Side-chain swaps in a minibinder against an SRPBCC family protein

The target was an SRPBCC family protein from unclassified Halobacteriales.

Target sequence: MSEVEDDIHVDAPPERVFEFMDDPENQVAVTPSLSSVESVEELLKGRRVEYAYSMAGASMQGTVKTVEYDPPTLMVWTLDGSVEGQIRQAFEPEDGGTRATYAAEYTVPVPALEGLAEPLIERYNRREVRTTLENLKDAVETLPVEE

Starting binder sequence: SRRRLRRRIKRIIRDTRRALYELRRRRGRDDDDDDIEELAAIYLLALIFAAVFDDDDDDFSDEERRFKALFKRAQKVLKRIKKRQQ

In silico complex, binder last:
């Protein structure tokens, strides 16, 4: 079982970066594998969101549930469905902006394939995490600032 | 060769997708549920392999070993399904 972690500097305060990623529709906008928000349930802390997603061309559905929620610093999600996993997002002050960290771990729930699946999913996941962070930076930094 | 691996990857994708379609149409009350789950995982892994293989020019020997394992597992599952249908 392996976790992929990457980070990026975003020229915006942690509160703004956290709020952007806290919106399920914005999450879809920056995450290549997510296709659409199917439903949203508000919890006492965070949300349970049903997403449609596509991994390498395979269409799936999954439930993302908030399990740690500490605005504007941290949110941790679990993913349940055809692929299981955990996603951790952290936002720390850095040079007047934010160091945004995205860590993700995914598994297929078929024990016979575990040893074969892990390296392939890790490589795919590493590209996905990096792209998501780059999209986040672009989206937050290019949002219009009205006069 | 890299070309031969690409053809074999495409064949796994095609064969597992077809088998999944047929199993899902029949019914879901016997060993088909376990086979559907494993075939779906194999199908996903073959698609992932194809995606990362096209972007990676230099890791051929490790990729070939992983592919052989995936191909062997796919053939085993597909053969088991055919035997059960007889």
């Amino acid at each position: 079982m392996s976790e992929v972690e990457d980070d990026i500097h975003v020229d915006a305060p942690p509160e703004r970066v956290f709020e952007f990623m806290d919106d399920p529709e914005n999450q879809v906008a920056v995450t290549p594998s997510l296709s659409s928000v199917e439903s949203v349930e508000e919890l006492l802390k965070g949300r349970r969101v049903e997403y449609a997603y596509s991994m390498a061309g395979a269409s799936m559905q999954g439930t993302v549930k908030t399990v740690e929620y500490d605005p504007p610093t941290l949110m941790v999600w679990t993913l349940d469905g055809s692929v299981e996993g955990q996603i951790r997002q952290a936002f720390e002050p850095e040079d007047g902006g934010t160091r945004a960290t995205y860590a993700a771990e995914y598994t297929v729930p078929v024990p016979a394939l575990e040893g074969l699946a892990e390296p392939l999913i890790e490589r795919y996941n590493r590209r996905e995490v990096r792209t998501t962070l780059e999209n986040l930076k672009d989206a937050v930094e290019t949002l219009p600032v009205e006069e | 060769s890299r070309r031969r691996l690409r053809r074999r990857i495409k064949r796994i994708i095609r064969d597992t997708r077809r088998a999944l379609y047929e199993l899902r149409r029949r019914r879901g009350r016997d060993d088909d549920d376990d086979d559907i789950e494993e075939l779906a995982a194999i199908y996903l892994l073959a698609l992932i392999f194809a995606a990362v293989f096209d972007d990676d020019d230099d890791d051929f020997s490790d990729e070939e070993r992983r592919f052989k394992a995936l191909f062997k597992r796919a053939q085993k599952v597909l053969k088991r399904i055919k035997k059960r249908q007889q």

All structures and binding effects described here were computed, not measured.

Trial 1 made Ala40Lys + Lys68Arg in the binder's second and third helices, where neither original residue steadily touched the target. The variant scored level with the parent sequence and was not kept. The new side chains also made no steady contact, which probably explains the unchanged result.

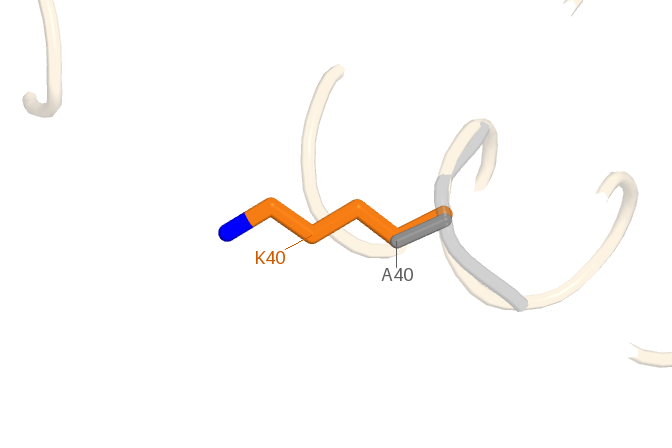
Ala40Lys, with no target residue near enough to draw; close-ups show old side chains in gray, new ones in orange and target residues in blue. In every panel, a dashed line is a polar contact in that particular model; the text follows the consensus of the predictions, so the two can differ.

Trial 2 combined Leu44Phe + Leu47Ala + Arg66Tyr. From helix 2, Leu44 touched target Met55 and Met60, and Leu47 touched Ala56 and Ala58; from helix 3, Arg66 met Pro119 and Leu120, close to the like-charged Arg123. The modelled interaction got stronger, and this became the parent sequence. Phe44 additionally reached target Val83, Val108 and Ile121, Ala47 only grazed the surface, and Tyr66 lay on Leu116 and Pro119. Binder Tyr43 gained a hydrogen bond to the target's Ser59 backbone. Fuller hydrophobic packing and less charge repulsion may both have helped.

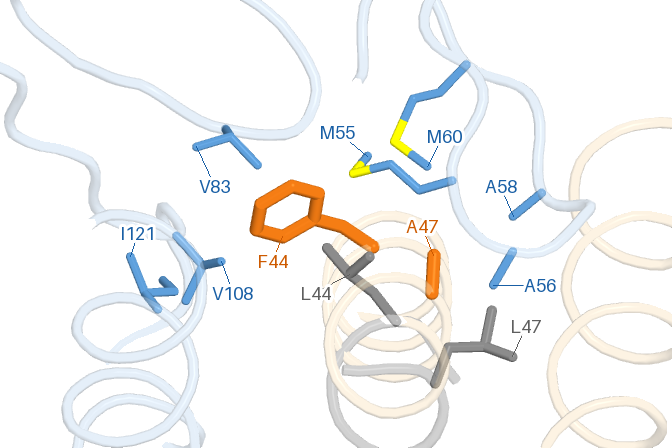
Leu44Phe + Leu47Ala with target Met55, Ala56, Ala58, Met60, Val83, Val108 and Ile121.

In trial 3, Phe49Ile + Val52Tyr replaced helix 2 residues resting on target Leu120 and on Arg123 and Tyr124, respectively. Predicted binding hardly changed, so the parent sequence stayed. Both contacts persisted, and Tyr52 added backbone hydrogen bonds to Leu120 and Tyr124, perhaps offset by binder Ala51 leaving Tyr124.

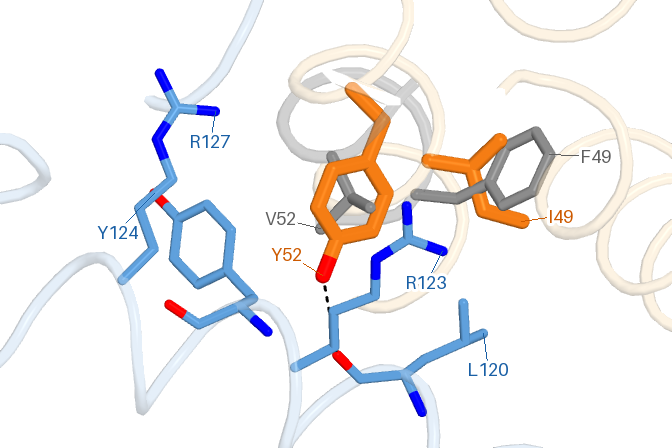
Val52Tyr + Phe49Ile with target Leu120, Arg123, Tyr124 and Arg127.

Trial 4 tested Ala47Leu + Asp58Phe. Ala47 skimmed the target around Met55, and Asp58, in a binder loop, brushed Arg123. The variant scored below the parent sequence and was dropped. Leu47 packed against target Met55, Ala58 and Met60, and Phe58 against Arg123, but binder residues 37, 41 and 43 lost contacts. The added bulk may have shifted the helix.

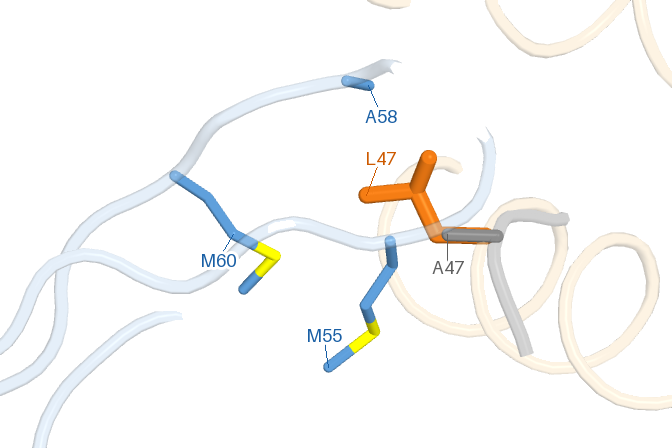
Ala47Leu with target Met55, Ala58 and Met60.

Tyr43Leu + Ala47Phe + Ala50Met, all in helix 2, made up trial 5. Tyr43 covered target residues 58 to 60 and hydrogen-bonded to Ser59, while both alanines touched only lightly. The modelled interaction weakened, and the swaps were discarded. Phe47 and Met50 packed more closely, but Leu43 had no steady partner. Losing the tyrosine's ring and hydroxyl, or crowding at position 47, could account for the decline.

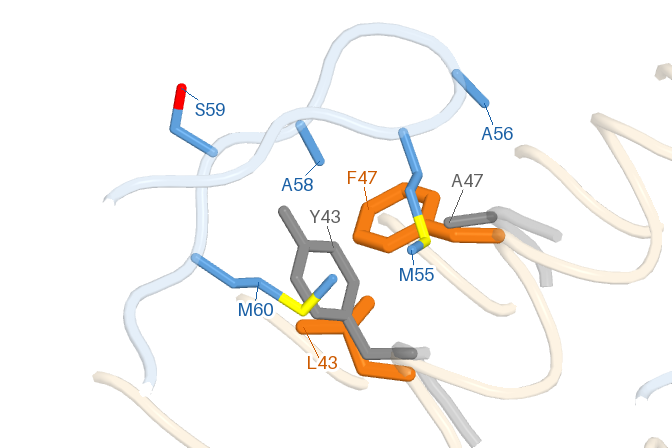
Ala47Phe + Tyr43Leu with target Met55, Ala56, Ala58, Ser59 and Met60.

Trial 6 introduced Arg24Lys + Ala41Met + Arg73Val, one swap per helix. Arg24 grazed target Ser82, Ala41 sat on Val108 and Val110, and Arg73 leaned on Leu113. By the model, this variant was less likely to bind, and it was set aside. Met41 spread to more target residues, but Lys24 and Val73 made little or no contact, and binder Phe44 left Val108. Methionine may have displaced its neighbours.

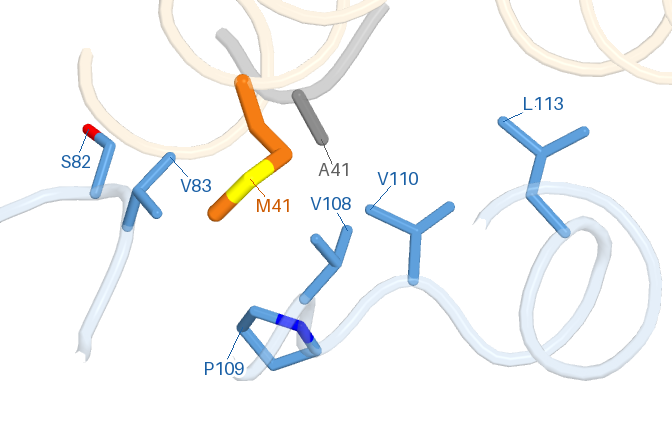
Ala41Met with target Ser82, Val83, Val108, Pro109, Val110 and Leu113.

Trial 7 paired Ala40Lys + Phe60Tyr. Ala40 lay just within reach of target Ser82, and Phe60, in helix 3, rested on Leu120 and Arg123. The score was about the same, leaving the parent sequence in place. Lys40 remained peripheral and Tyr60 lost steady contact, though binder Phe53 picked up Arg123, possibly in compensation.

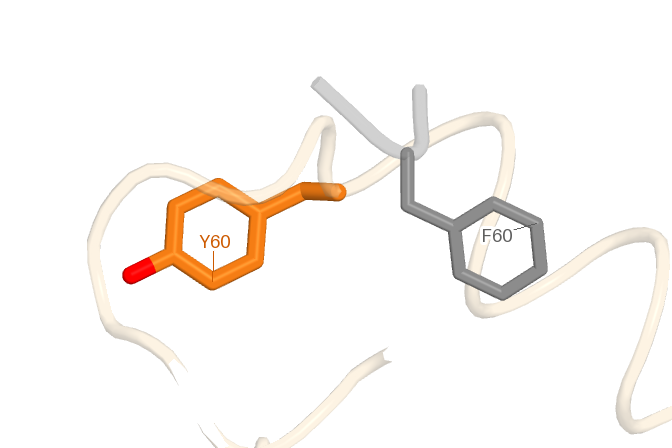
Phe60Tyr, with the old binder overlaid on the new pose and no target residue near enough to draw.

In trial 8 the swaps were Ala40Lys + Asp55Phe, replacing the light touch on target Ser82 and a salt bridge from helix 2 to Arg127. The variant scored above the parent sequence and replaced it. Lys40 settled against Ser82, and Phe55 against Tyr124 and Arg127. An aromatic ring can pack on both tyrosine and arginine, and Ala40Lys had appeared in two neutral trials, so Phe55 was the likelier contributor, although it was not tested alone.

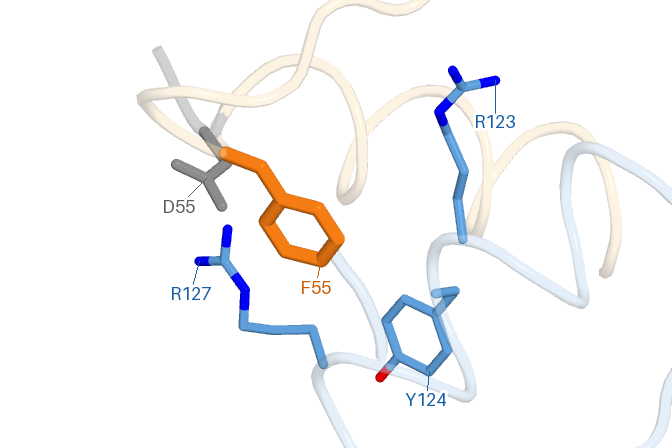
Asp55Phe with target Arg123, Tyr124 and Arg127.

Trial 9 applied Ile48Lys + Ala50Tyr to helix 2. Ile48 sat among target Met55, Leu120 and Tyr124, whereas Ala50 just reached Ala56. The modelled interaction became far weaker, and the pair was rejected. No reliable bound arrangement emerged. Burying a charge among hydrophobic side chains is a plausible cause, though the tyrosine may have contributed.

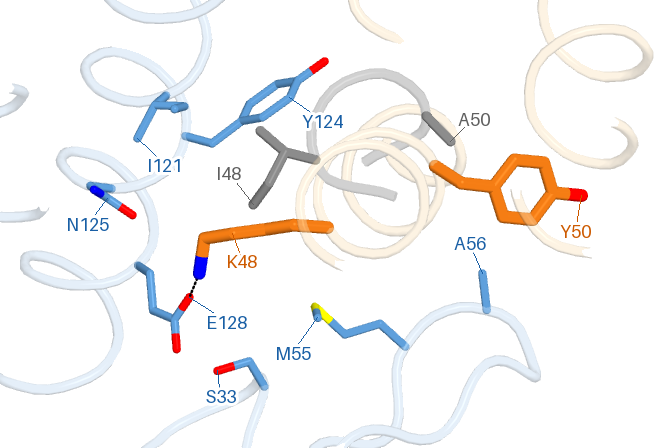
Ile48Lys + Ala50Tyr with target residues including Met55, Ala56, Ile121 and Tyr124.

Glu38Asp + Phe60Tyr followed in trial 10. Glu38, in helix 2, touched target Val110, and Phe60 touched Leu120 and Arg123. This design scored below the parent sequence and was not retained. The shorter Asp38 lost its contact, Tyr60 kept only Leu120, and binder Ala41 and Leu70 lost their partners. Since Tyr60 had been tolerated in trial 7, the shortened acid may have mattered more.

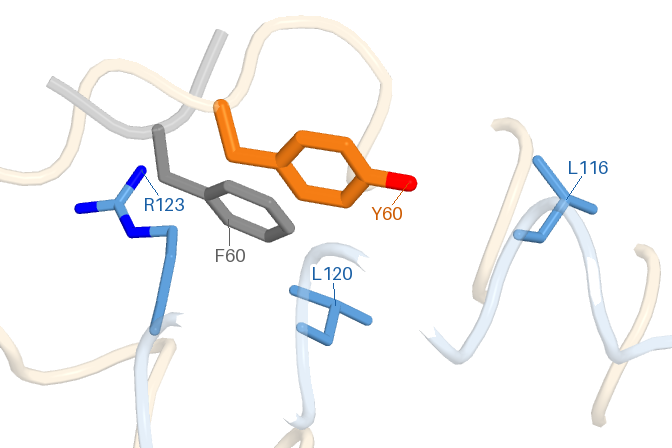
Phe60Tyr with target Leu116, Leu120 and Arg123.

Trial 11 made the single swap Val52Leu, where helix 2 met target Arg123 and Tyr124. The model judged the variant more likely to bind, and it was carried forward. Leu52 kept the same partners, while binder Leu45 gained Leu116 and Ile48 regained Ile121. The longer side chain, which also suits a helix better than valine, apparently improved the seating of its neighbours.

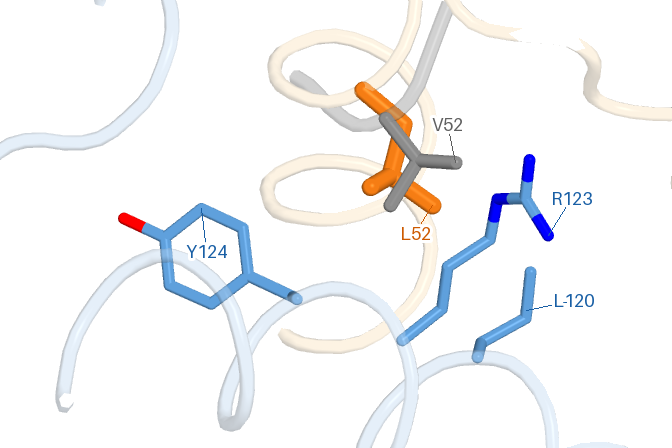
Val52Leu with target Leu120, Arg123 and Tyr124.

Trial 12 tested Leu45Ala. Leu45 projected from helix 2 among target Val108, Leu113, Leu116, Ala117 and Ile121. The variant scored far below the parent sequence and was dropped. Ala45 only skimmed Ala117 and Leu120, and binder Ala41 and Phe44 both left Val108. A methyl group was evidently too small to fill this hydrophobic hollow.

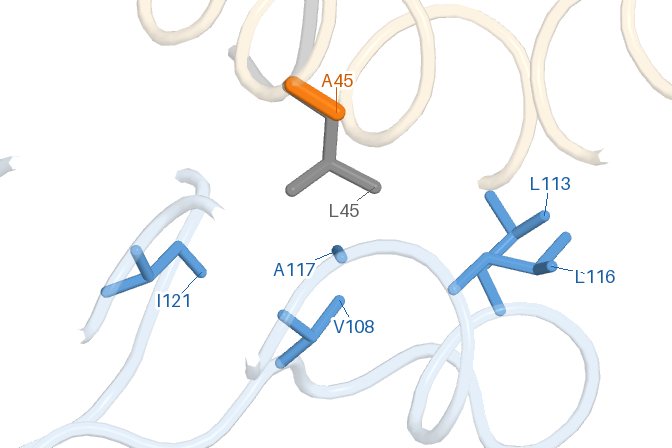
Leu45Ala with target Val108, Leu113, Leu116, Ala117 and Ile121.

In trial 13, Ala47Glu + Leu52Phe altered the light contact near target Met55 and the packing on Arg123 and Tyr124. The design was much less likely to bind, by the model, and was discarded. It could not be placed on the target with confidence. Position 52 had accepted tyrosine earlier, so a charge facing the target's methionines seems the likelier problem.

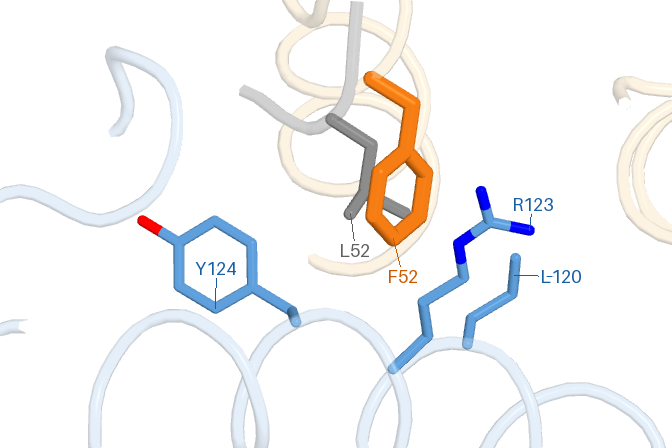
Leu52Phe with target Leu120, Arg123 and Tyr124.

Trial 14 combined Lys10Asn + Leu45Gly. Lys10, in helix 1, hydrogen-bonded to the target's Ala56 backbone, and Leu45 occupied the hydrophobic hollow. The modelled interaction weakened sharply, so the parent sequence stood. Asn10 lost the bond, and Gly45 scarcely reached the target. As with alanine, the vacated space probably did much of the damage, and glycine also tends to destabilize helices.

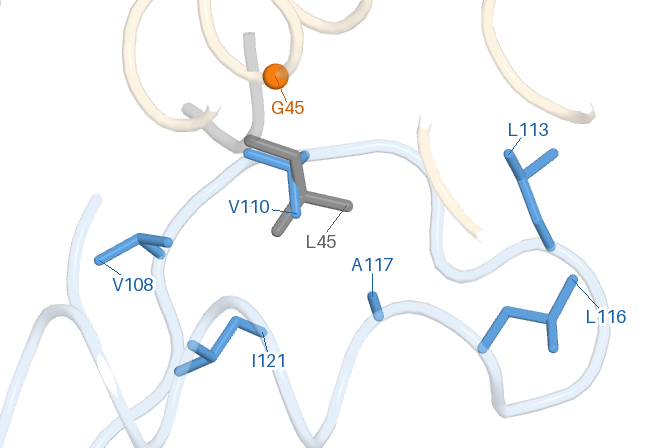
Leu45Gly with target Val108, Val110, Leu113, Leu116, Ala117 and Ile121.

Trial 15 introduced Leu45Phe + Asp54Trp, changing the same buried leucine and a helix 2 aspartate that brushed target Ala56. The score fell far below that of the parent sequence, and neither swap was kept. With no dependable pose, the cause was uncertain, but phenylalanine may have been too bulky for the hollow, or tryptophan for its edge position.

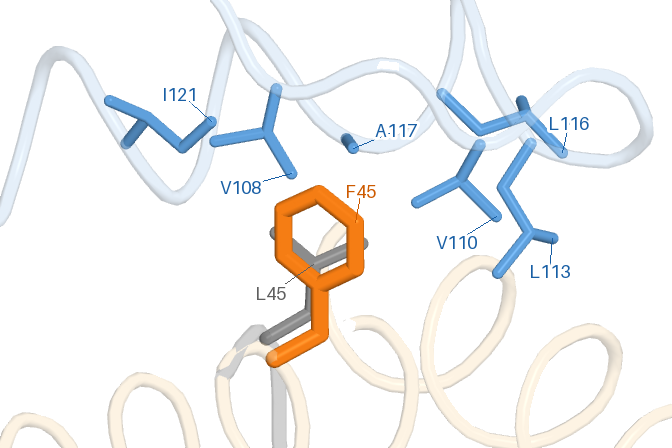
Leu45Phe with target Val108, Val110, Leu113, Leu116, Ala117 and Ile121.

Ala47Gly + Ala50Lys + Ala51Val formed trial 16. The first two alanines grazed the target around Ala56, and Ala51 rested on Tyr124. The modelled interaction was much weaker, and the variant was set aside. Lys50 packed on Ala56 and Val51 added Met55, but binder Phe49 and Phe60 left Leu120, and Leu45 left Leu116. Glycine and valine may have unsettled the helix, or valine may have propped it away.

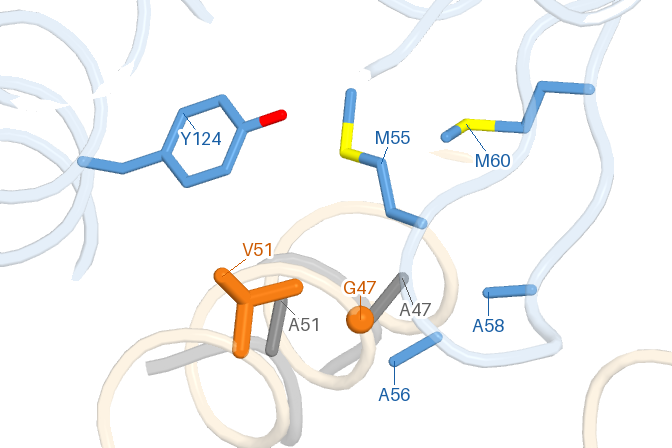
Ala51Val + Ala47Gly with target Met55, Ala56, Ala58, Met60 and Tyr124.

Trial 17 made Ile48His + Tyr66Val. Ile48 contacted target Met55, Leu120, Ile121 and Tyr124, and Tyr66 covered Leu116, Pro119 and Leu120. The variant scored below the parent sequence and was rejected. His48 lost Leu120, and Val66 retained only Leu116. A more polar residue at one site and a smaller one at the other probably loosened the hydrophobic packing.

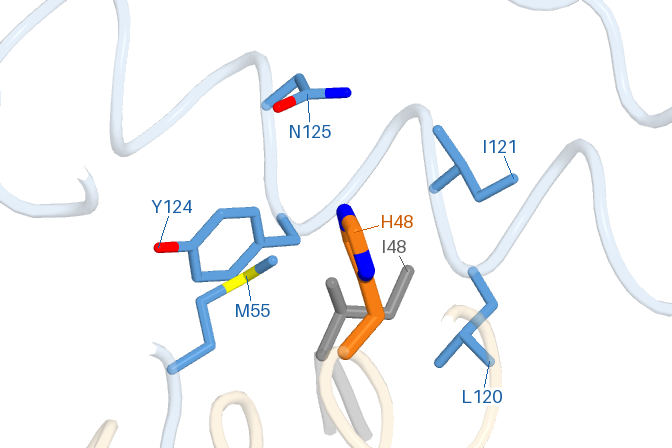
Ile48His with target residues including Met55, Leu120, Ile121 and Tyr124.

Trial 18 tested Ala50Leu + Asp58Ile. Ala50 lightly touched target Ala56, and the loop residue Asp58 by then formed a salt bridge with Arg123. The modelled interaction grew stronger, and both swaps were kept. Leu50 packed on Ala56, Ile58 only brushed Leu120, and binder Leu52 gained Leu120 as Phe60 withdrew. Added hydrophobic contact may have outweighed the lost bridge, but the two swaps were not separated.

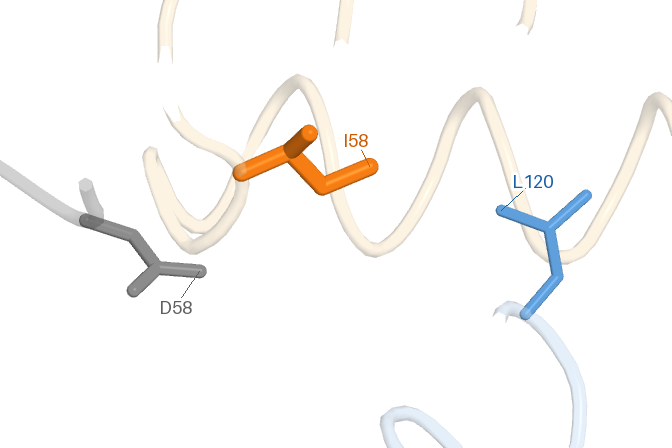
Asp58Ile with target Leu120, the old binder overlaid on the new pose.

That design was the best overall. It carried Ala40Lys + Leu44Phe + Leu47Ala + Ala50Leu + Val52Leu + Asp55Phe + Asp58Ile + Arg66Tyr and scored far above the starting binder, with a confidently predicted interface.

Final binder sequence: SRRRLRRRIKRIIRDTRRALYELRRRRGRDDDDDDIEELKAIYFLAAIFLALFDFDDIDFSDEERYFKALFKRAQKVLKRIKKRQQ

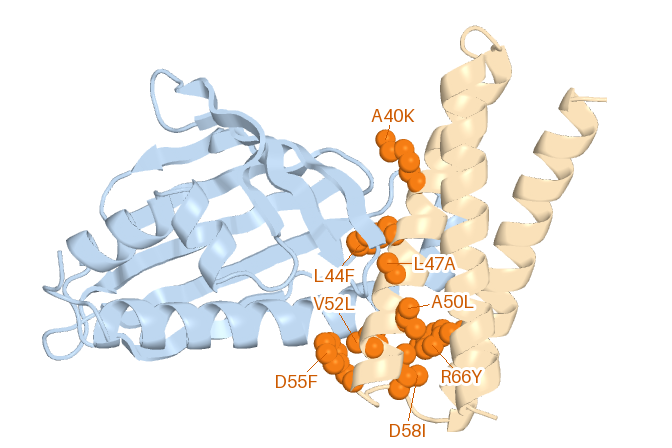
The final complex, with the target in pale blue, the binder in pale orange and side chains that differ from the start as orange spheres.

The predictions favored a largely hydrophobic face on binder helix 2, centred on Phe44, Leu45 and Ile48 against target Met55, Met60, Val108, Leu113 and Ile121. The single swaps gave the clearest guidance: leucine over alanine at 45, and leucine over valine at 52, beside target Arg123 and Tyr124. Grouped swaps suggested keeping alanine at 41, 47 and 51, leucine at 50, and aromatic residues at 43, 55 and 66, facing the target's Ser59 strand, Arg127 and Pro119, respectively. Salt bridges from binder positions 55 and 58 appeared dispensable, although binder Asp57 paired with target Arg127 in the final model. The predictions argued against shrinking residue 45 and, less directly, against enlarging it, placing polar or charged groups at 47 or 48, and putting glycine in this helix.